# Sequence edits in a minibinder against a Lactobacillus M48 family metalloprotease

The target is an M48 family metalloprotease from Lactobacillus, possibly a single domain of it.

Target sequence: MRNLGKEELIEYLLNYAFKQSLSYILVKGETYDPALSFKNAHKMVINTNWHTSNELPFIIGHEIGHLMLGDSGIAY

Starting minibinder sequence: MSILDRFIEEKLSGYSEEEKERIKGSLRYLSEIAETIAESGDYNEENLRFYLRRIKKSRYFPVYVDYLKYLKENGLPKAEEILEILSEVLKE

In silico complex, binder last:
């Protein structure tokens, strides 16, 4: 994997989410508005105004992980 | 015209454009929550409570409450579930 800038990594993760049939909405919320995920709707809402923009790739990846794992899919 | 755009025009005419843009994002969050509950009938309650604890600290909190009531009365009655959880959060 080549090194990616913040914006390129975000694009990579959102493209990955699309390939996994996950919906996403990017919203400019208040500075501390957390991301939200809806497991049954397979949707995440991401705050593009998050106070620490370098965290956004990790936030997106974390929400993707929650949506792909479900509540206890690992207990299989 | 969307419910959100109508609310902004009707209720936020006294705010600056910068403030409207800031408020609009949070109103969009509330719309997405209410719409998703209406579509799926389900939500992560702990995640929603965490979000509501954040917005109750906002200087624009009264506007967000007004918008939830507006959504309830204007085609998204599932906003009532958000208001019920919010009432619990306010008692903390």
């Amino acid at each position: 994997m080549r090194n990616l800038g913040k914006e390129e990594l975000i694009e990579y993760l959102l493209n990955y989410a699309f390939k996994q049939s996950l919906s996403y909405i990017l919203v400019k919320g208040e500075t501390y508005d957390p991301a939200l995920s809806f497991k049954n709707a397979h949707k995440m809402v991401i705050n593009t105004n998050w106070h620490t923009s370098n965290e956004l790739p990790f936030i997106i990846g974390h929400e993707i992980g929650h949506l792909m794992l479900g509540d206890s899919g690992i207990a299989y | 015209m969307s419910i959100l755009d109508r609310f902004i025009e009707e209720k936020l005419s006294g705010y600056s454009e910068e403030e409207k843009e800031r408020i609009k994002g949070s109103l969009r969050y509330l719309s997405e929550i209410a719409e998703t509950i209406a579509e799926s009938g389900d939500y992560n309650e702990e995640n929603l409570r965490f979000y509501l604890r954040r917005i109750k600290k906002s200087r624009y909190f009264p506007v967000y409450v007004d918008y939830l009531k507006y959504l309830k009365e204007n085609g998204l009655p599932k906003a009532e579930e958000i208001l019920e959880i919010l009432s619990e959060v306010l008692k903390e």

All structures here are computed, and each edit's effect on binding is inferred from those predictions rather than measured.

## Step 1: R54Y

Binder R54, in helix 3, rests against Y32 in a target loop. Replacing it with tyrosine is predicted to weaken binding. The edited binder cannot be placed on the target with confidence, so its contacts are unknown. A rigid aromatic ring may fit beside this loop less readily than a flexible chain. The starting sequence remains the working design.

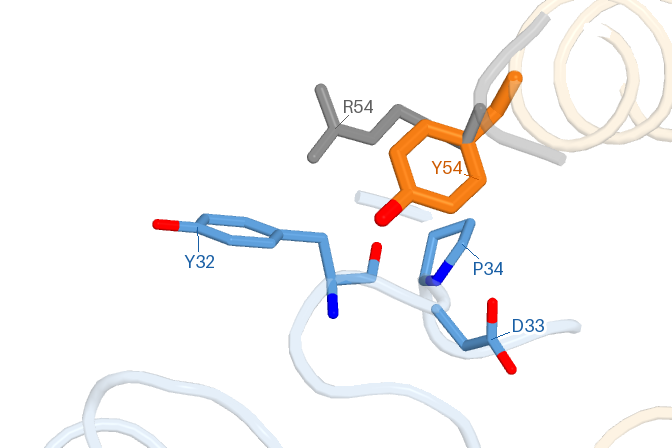
R54Y near target Y32, D33 and P34, with the old side chain in gray, the new one in orange and target residues in blue. Here and below, any dashes link polar atoms that lie close in one sampled model; the description keeps to bonds found in a majority of the models.

## Step 2: E21R/T36S

Both edits lie in binder helix 2. E21 has no consistent contact with the target, whereas T36 packs against target F38 and hydrogen-bonds to target K43. The pair lowers predicted binding and is dropped. No reliable bound arrangement emerges. Serine lacks the threonine methyl group that may support packing on F38, but the charge reversal at position 21 could also be responsible.

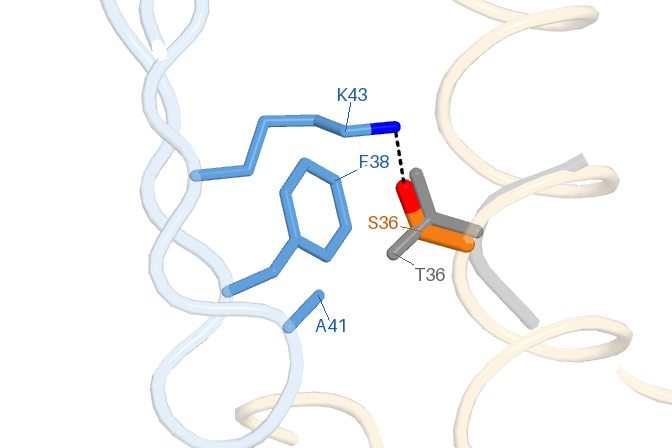
T36S beside target F38, A41 and K43.

## Step 3: N47Q

Binder N47, in helix 3, touches L36 on a target strand. Lengthening it to glutamine is predicted to strengthen binding greatly, and the variant becomes the working design.

Q47 retains the L36 contact and adds hydrogen bonds to the backbone of target S37 and to E63 in a target helix. The extra methylene probably brings the amide within reach of partners that asparagine could not engage. Elsewhere, binder E32 gains contact with target V27, and binder D42 shifts its hydrogen bonding to the backbone of target K39 and N40.

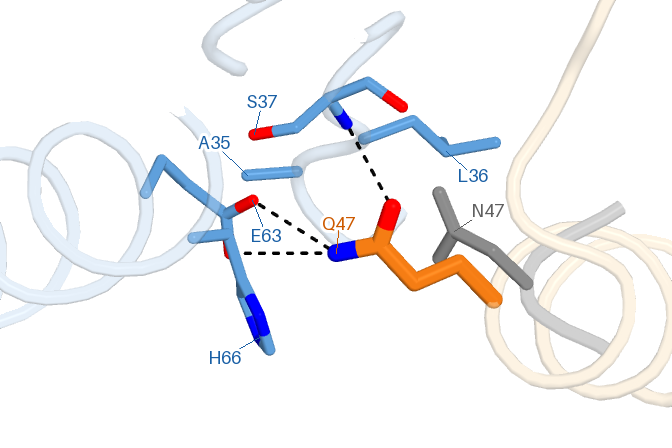
N47Q among target A35, L36, S37, E63 and H66.

## Step 4: F50Y/R54Q

In binder helix 3, F50 lies against target P34, while R54 contacts target Y32 and now forms a salt bridge with target D33. Together the edits are predicted to strengthen binding, and both enter the working design.

Y50 stays on P34, consistent with the favorable stacking of aromatic rings on proline. Q54 only grazes target Y32, D33 and P34, so the salt bridge appears dispensable. Binder I33 and L48 gain contacts with target V45 and L36, respectively. Better seating on the hydrophobic strands may explain the gain, which cannot be assigned to either edit alone.

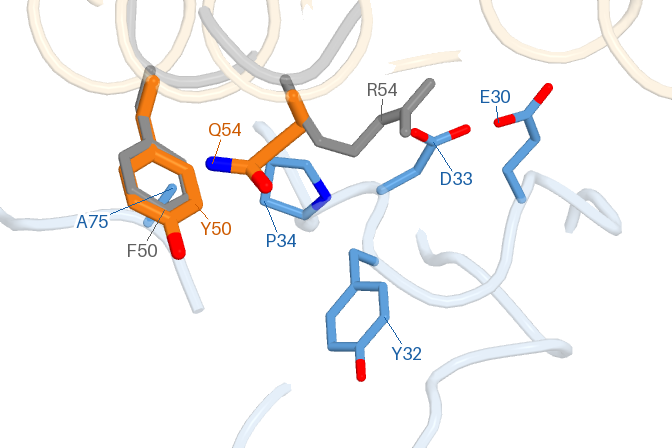
F50Y/R54Q with target E30, Y32, D33, P34 and A75.

## Step 5: E32M/Q54M

Binder E32, in helix 2, lies across target I25, V27 and V45, and binder Q54 skims the target loop from Y32 to P34. With methionine at both positions, predicted binding is essentially unchanged, and the working design is retained. M32 covers the same hydrophobic residues and M54 contacts target Y32. The aliphatic part of glutamate may already supply the packing that this patch rewards, although opposing effects of the two edits cannot be excluded.

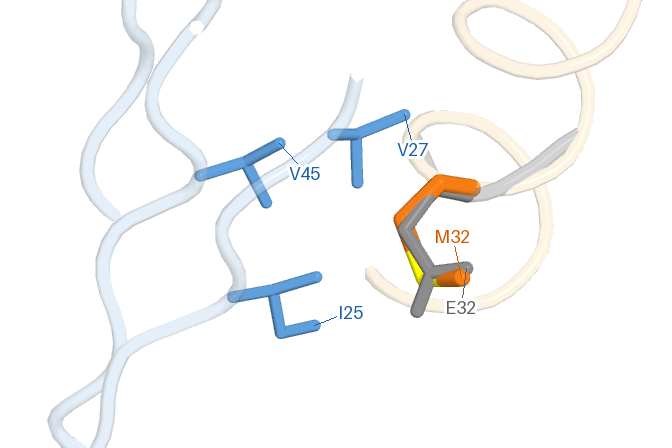
E32M against target I25, V27 and V45.

## Step 6: E17P

Binder E17 sits at the start of helix 2 and makes no lasting target contact. Proline here leaves predicted binding about the same and is not adopted. P17 also stays clear of the target, though binder Y51 picks up a contact with target L36. Proline is often tolerated in the first turn of a helix, which may be why the edit matters so little.

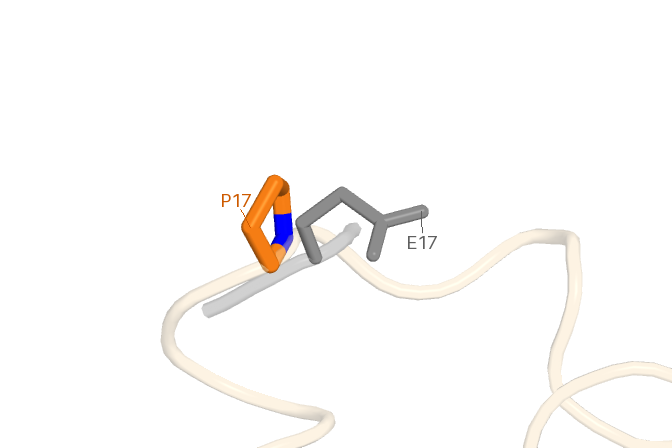
E17P, with no target residue near enough to be drawn.

## Step 7: A34I/S58N

Binder A34, in helix 2, does not engage the target, while S58, in the loop after helix 3, hydrogen-bonds to target E30. The pair has no appreciable effect on predicted binding and is set aside. I34 remains outside the interface, and N58 only brushes E30. Losing the serine hydrogen bond at little apparent cost suggests that it is a minor, peripheral interaction.

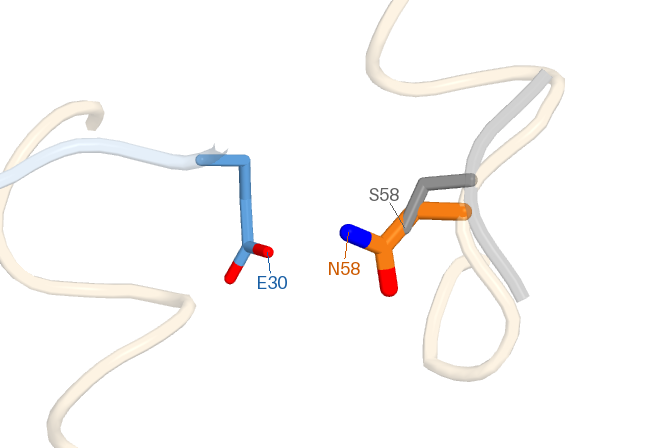
S58N next to target E30.

## Step 8: I37V

Binder I37, in helix 2, packs against target F38. Shortening it to valine is predicted to be neutral for binding, so the working design keeps isoleucine. V37 still reaches F38, and binder N44 gains a hydrogen bond to target D71. The smaller branched side chain seems sufficient to cover this part of the aromatic ring.

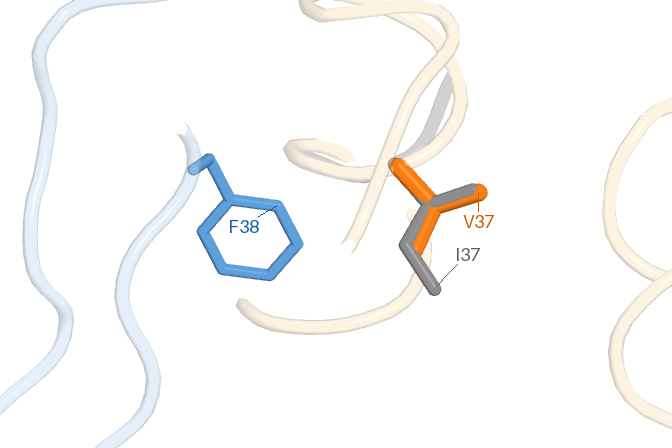
I37V beside target F38.

## Step 9: Y29F

Binder Y29, in helix 2, nestles among target V27, G29, D33, V45, I46 and N47 and hydrogen-bonds to the backbone of target P34, V45 and N47. Removing its hydroxyl is predicted to weaken binding severely, and the edit is discarded.

F29 occupies much the same site, touching target V27, D33, L36, V45 and N47, but the backbone hydrogen bonds are gone. The hydroxyl probably fixes the ring in place and satisfies backbone polar groups that phenylalanine would cover without offering a partner.

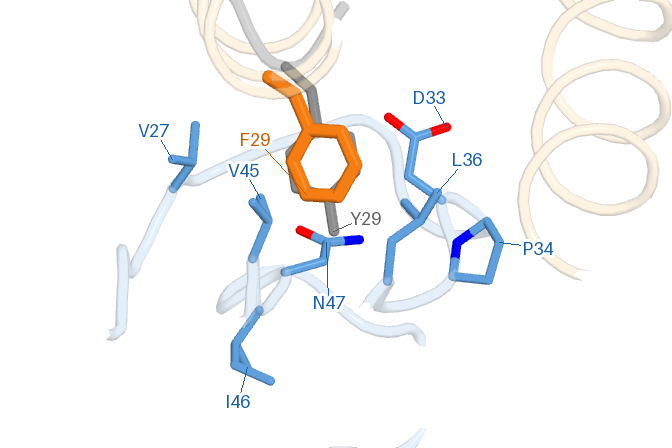
Y29F surrounded by target V27, D33, P34, L36, V45, I46 and N47.

## Step 10: I37A/Y51K

Binder I37 contacts target F38, and binder Y51, in helix 3, lies over target D33 and P34. A large loss of binding is predicted for this combination, which is not carried forward. A37 no longer reaches F38. K51 forms a salt bridge with D33 but gives up P34. The new charge pair apparently cannot compensate for reduced packing at these sites, though each edit's share is unresolved.

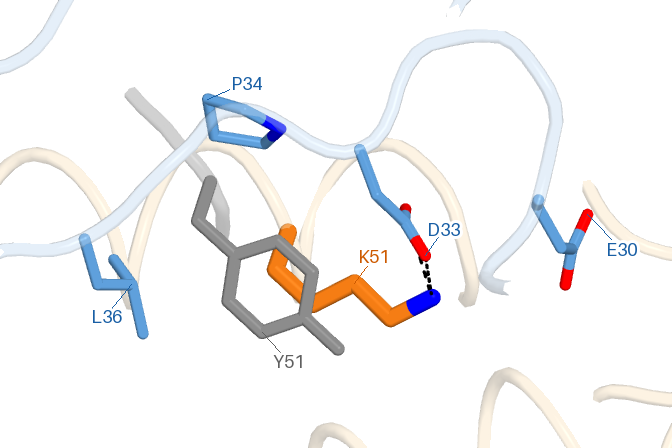
Y51K with target E30, D33, P34 and L36.

## Step 11: S40E/Y51A

Binder S40, at the end of helix 2, touches target F38 and A41 and makes hydrogen bonds involving its own backbone with target N40, and the backbone of target A41. Binder Y51 covers target D33 and P34. Predicted binding declines with these edits, and neither is kept.

E40 contacts N40 and A41 without the hydrogen bonds, while A51 retains only P34. Either loss could matter. As in step 10, removal of the ring at position 51 accompanies the decline but is not isolated.

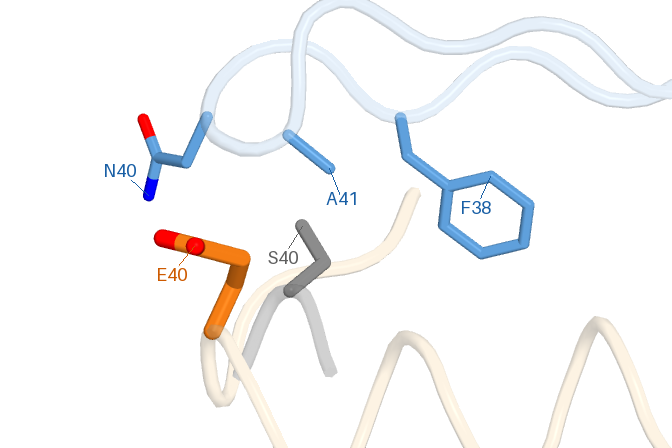
S40E near target F38, N40 and A41.

## Step 12: R28S/D42Y

Binder R28, in helix 2, has only glancing contact with target V27. D42, in the following loop, rests on target N40 and hydrogen-bonds to its backbone. The edits are predicted to weaken binding sharply, leaving the working design as it was.

S28 remains marginal to the interface. Y42 still touches N40 but trades that hydrogen bond for one to target D71, and binder Y29 loses its bond to the backbone of target N47. A bulky ring may disturb the meeting of the loops, although R28S could contribute.

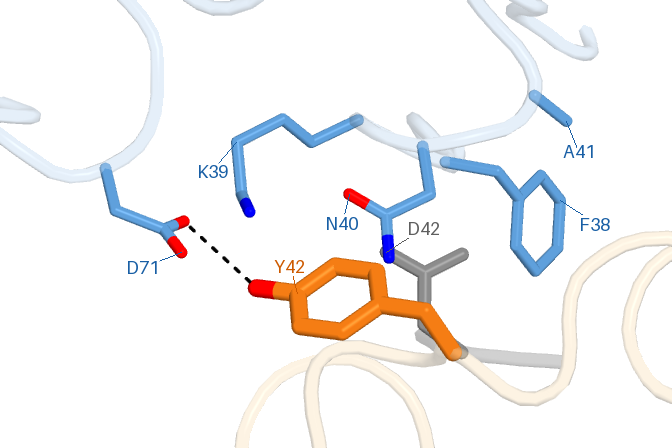
D42Y with target F38, K39, N40, A41 and D71.

## Step 13: I33Q

Binder I33, in helix 2, sits on a hydrophobic surface formed by target L36, F38 and V45. Glutamine here is predicted to reduce binding substantially and is rejected. Q33 contacts L36 and F38 but not V45, and nearby binder Y29 loses contact with target G29 and I46. Placing an amide on this nonpolar surface probably costs hydration without providing hydrogen bonds in return.

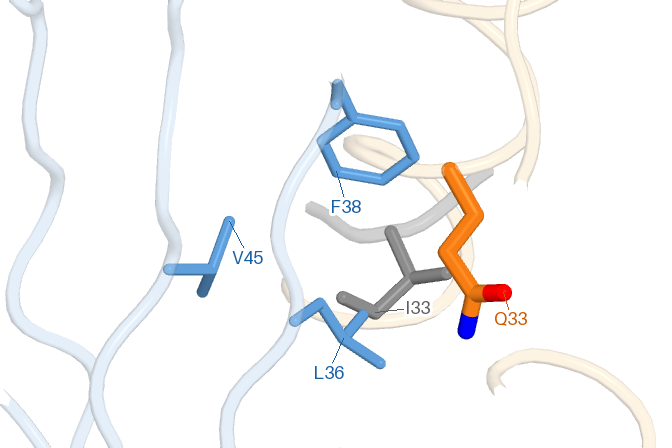
I33Q against target L36, F38 and V45.

## Step 14: S26G

Binder S26, in helix 2, touches and hydrogen-bonds to target E30. Removing the side chain is predicted to strengthen binding, and G26 joins the working design.

Glycine makes only faint contact with target G29, E30 and D33. However, binder Y29 and Q54 now pack against target P34, and binder Y51 against target L36. Some contacts disappear, including binder I33 with target V45 and a salt bridge from binder E39 to target K43. The freed space may let the binder settle against the target loop, outweighing these losses and glycine's low helix propensity.

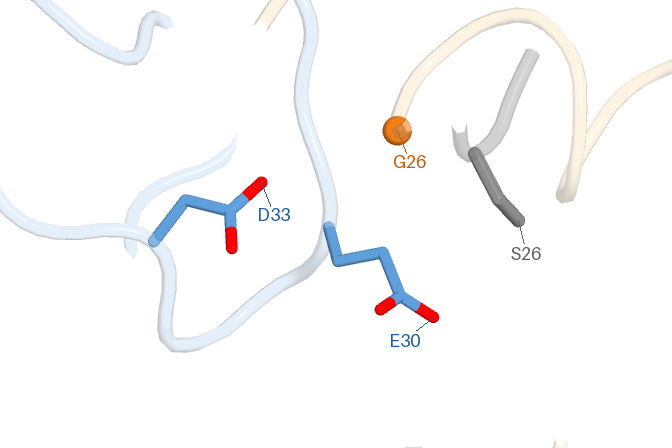
S26G facing target E30 and D33.

## Step 15: D42L

The binder loop residue D42 contacts and hydrogen-bonds to target N40. With leucine in its place, binding is expected to weaken, so aspartate stays. L42 preserves the contact but cannot form a side-chain hydrogen bond. Tyrosine also lost the bond to N40 in step 12, suggesting that this site suits a short polar group better than a larger, more hydrophobic one.

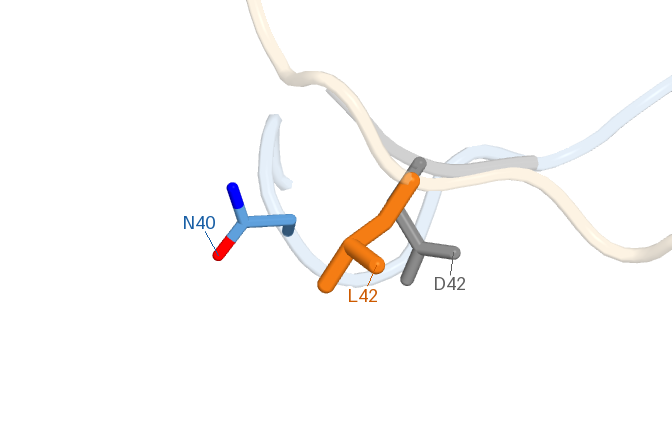
D42L beside target N40.

## Step 16: Y29K/Q54L

Binder Y29 is enclosed by the target loop around P34 and the strands bearing V27 and V45, with hydrogen bonds to the backbone of P34, V45 and N47. Binder Q54 rests on target P34. Predicted binding falls steeply, and both edits are dropped. The bound geometry is too uncertain to assign contacts. Given the result for Y29F, loss of the tyrosine is the likelier cause, but an effect of Q54L remains possible.

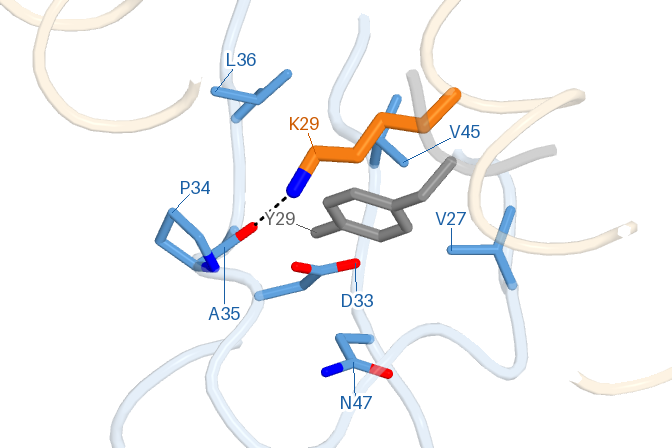
Y29K with target V27, D33, P34, A35, L36, V45 and N47.

## Step 17: I33Q

This edit recurs in the working design containing G26, where binder I33 contacts target L36 and F38. It is again predicted to weaken binding, less severely than in step 13, and is not kept. Q33 touches the same residues, but binder I37 loses target F38, and binder Y29 loses target I46 and its hydrogen bond to target N47. In both backgrounds, a polar residue here appears to unsettle its neighbors.

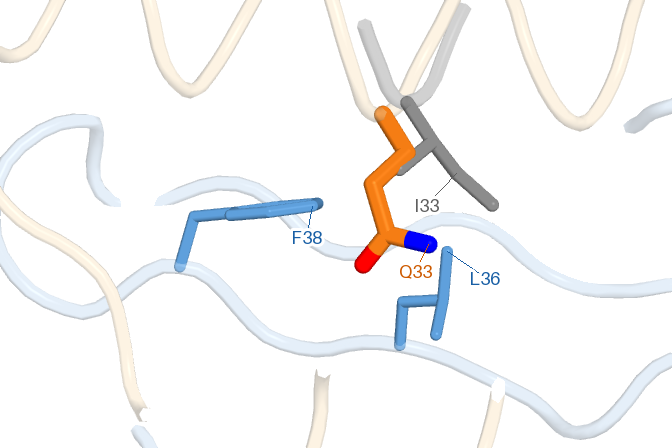
I33Q next to target L36 and F38.

## Final design and interface preferences

The best design is that of step 14, carrying S26G/N47Q/F50Y/R54Q. Its interface is modelled with confidence, and it is predicted to bind far more strongly than the starting design.

Final sequence: MSILDRFIEEKLSGYSEEEKERIKGGLRYLSEIAETIAESGDYNEEQLRYYLRQIKKSRYFPVYVDYLKYLKENGLPKAEEILEILSEVLKE

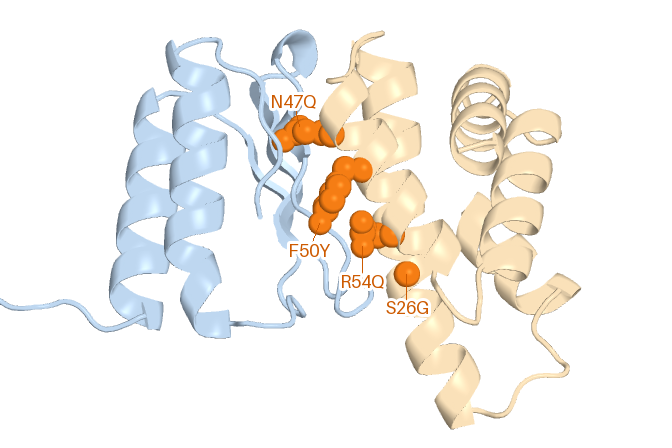
The whole final complex, with the target in pale blue, the binder in pale orange and side chains that differ from the start as orange spheres.

The predictions favor a tyrosine at binder position 29, combining ring packing with hydrogen bonds to the backbone of target P34, V45 and N47. The hydrophobic surface at target L36 and F38 suits branched nonpolar residues: isoleucine at binder position 33, and isoleucine or valine at 37.

Polar contacts are favored where their reach fits the site. Binder Q47 extends to target S37 and E63, and binder D42 pairs with target N40. The target loop around P34 appears to suit aromatic rings at binder positions 50 and 51, glutamine at 54 and glycine at 26, although the evidence for 50 and 51, and for glutamine at 54, comes from paired edits.

The predictions disfavor removing the hydroxyl at binder position 29, introducing an amide at 33, or placing a larger hydrophobic residue at 42 or tyrosine at 54. They give little reason to preserve the serine hydrogen bonds to target E30 or the salt bridge to target D33 at the expense of close packing.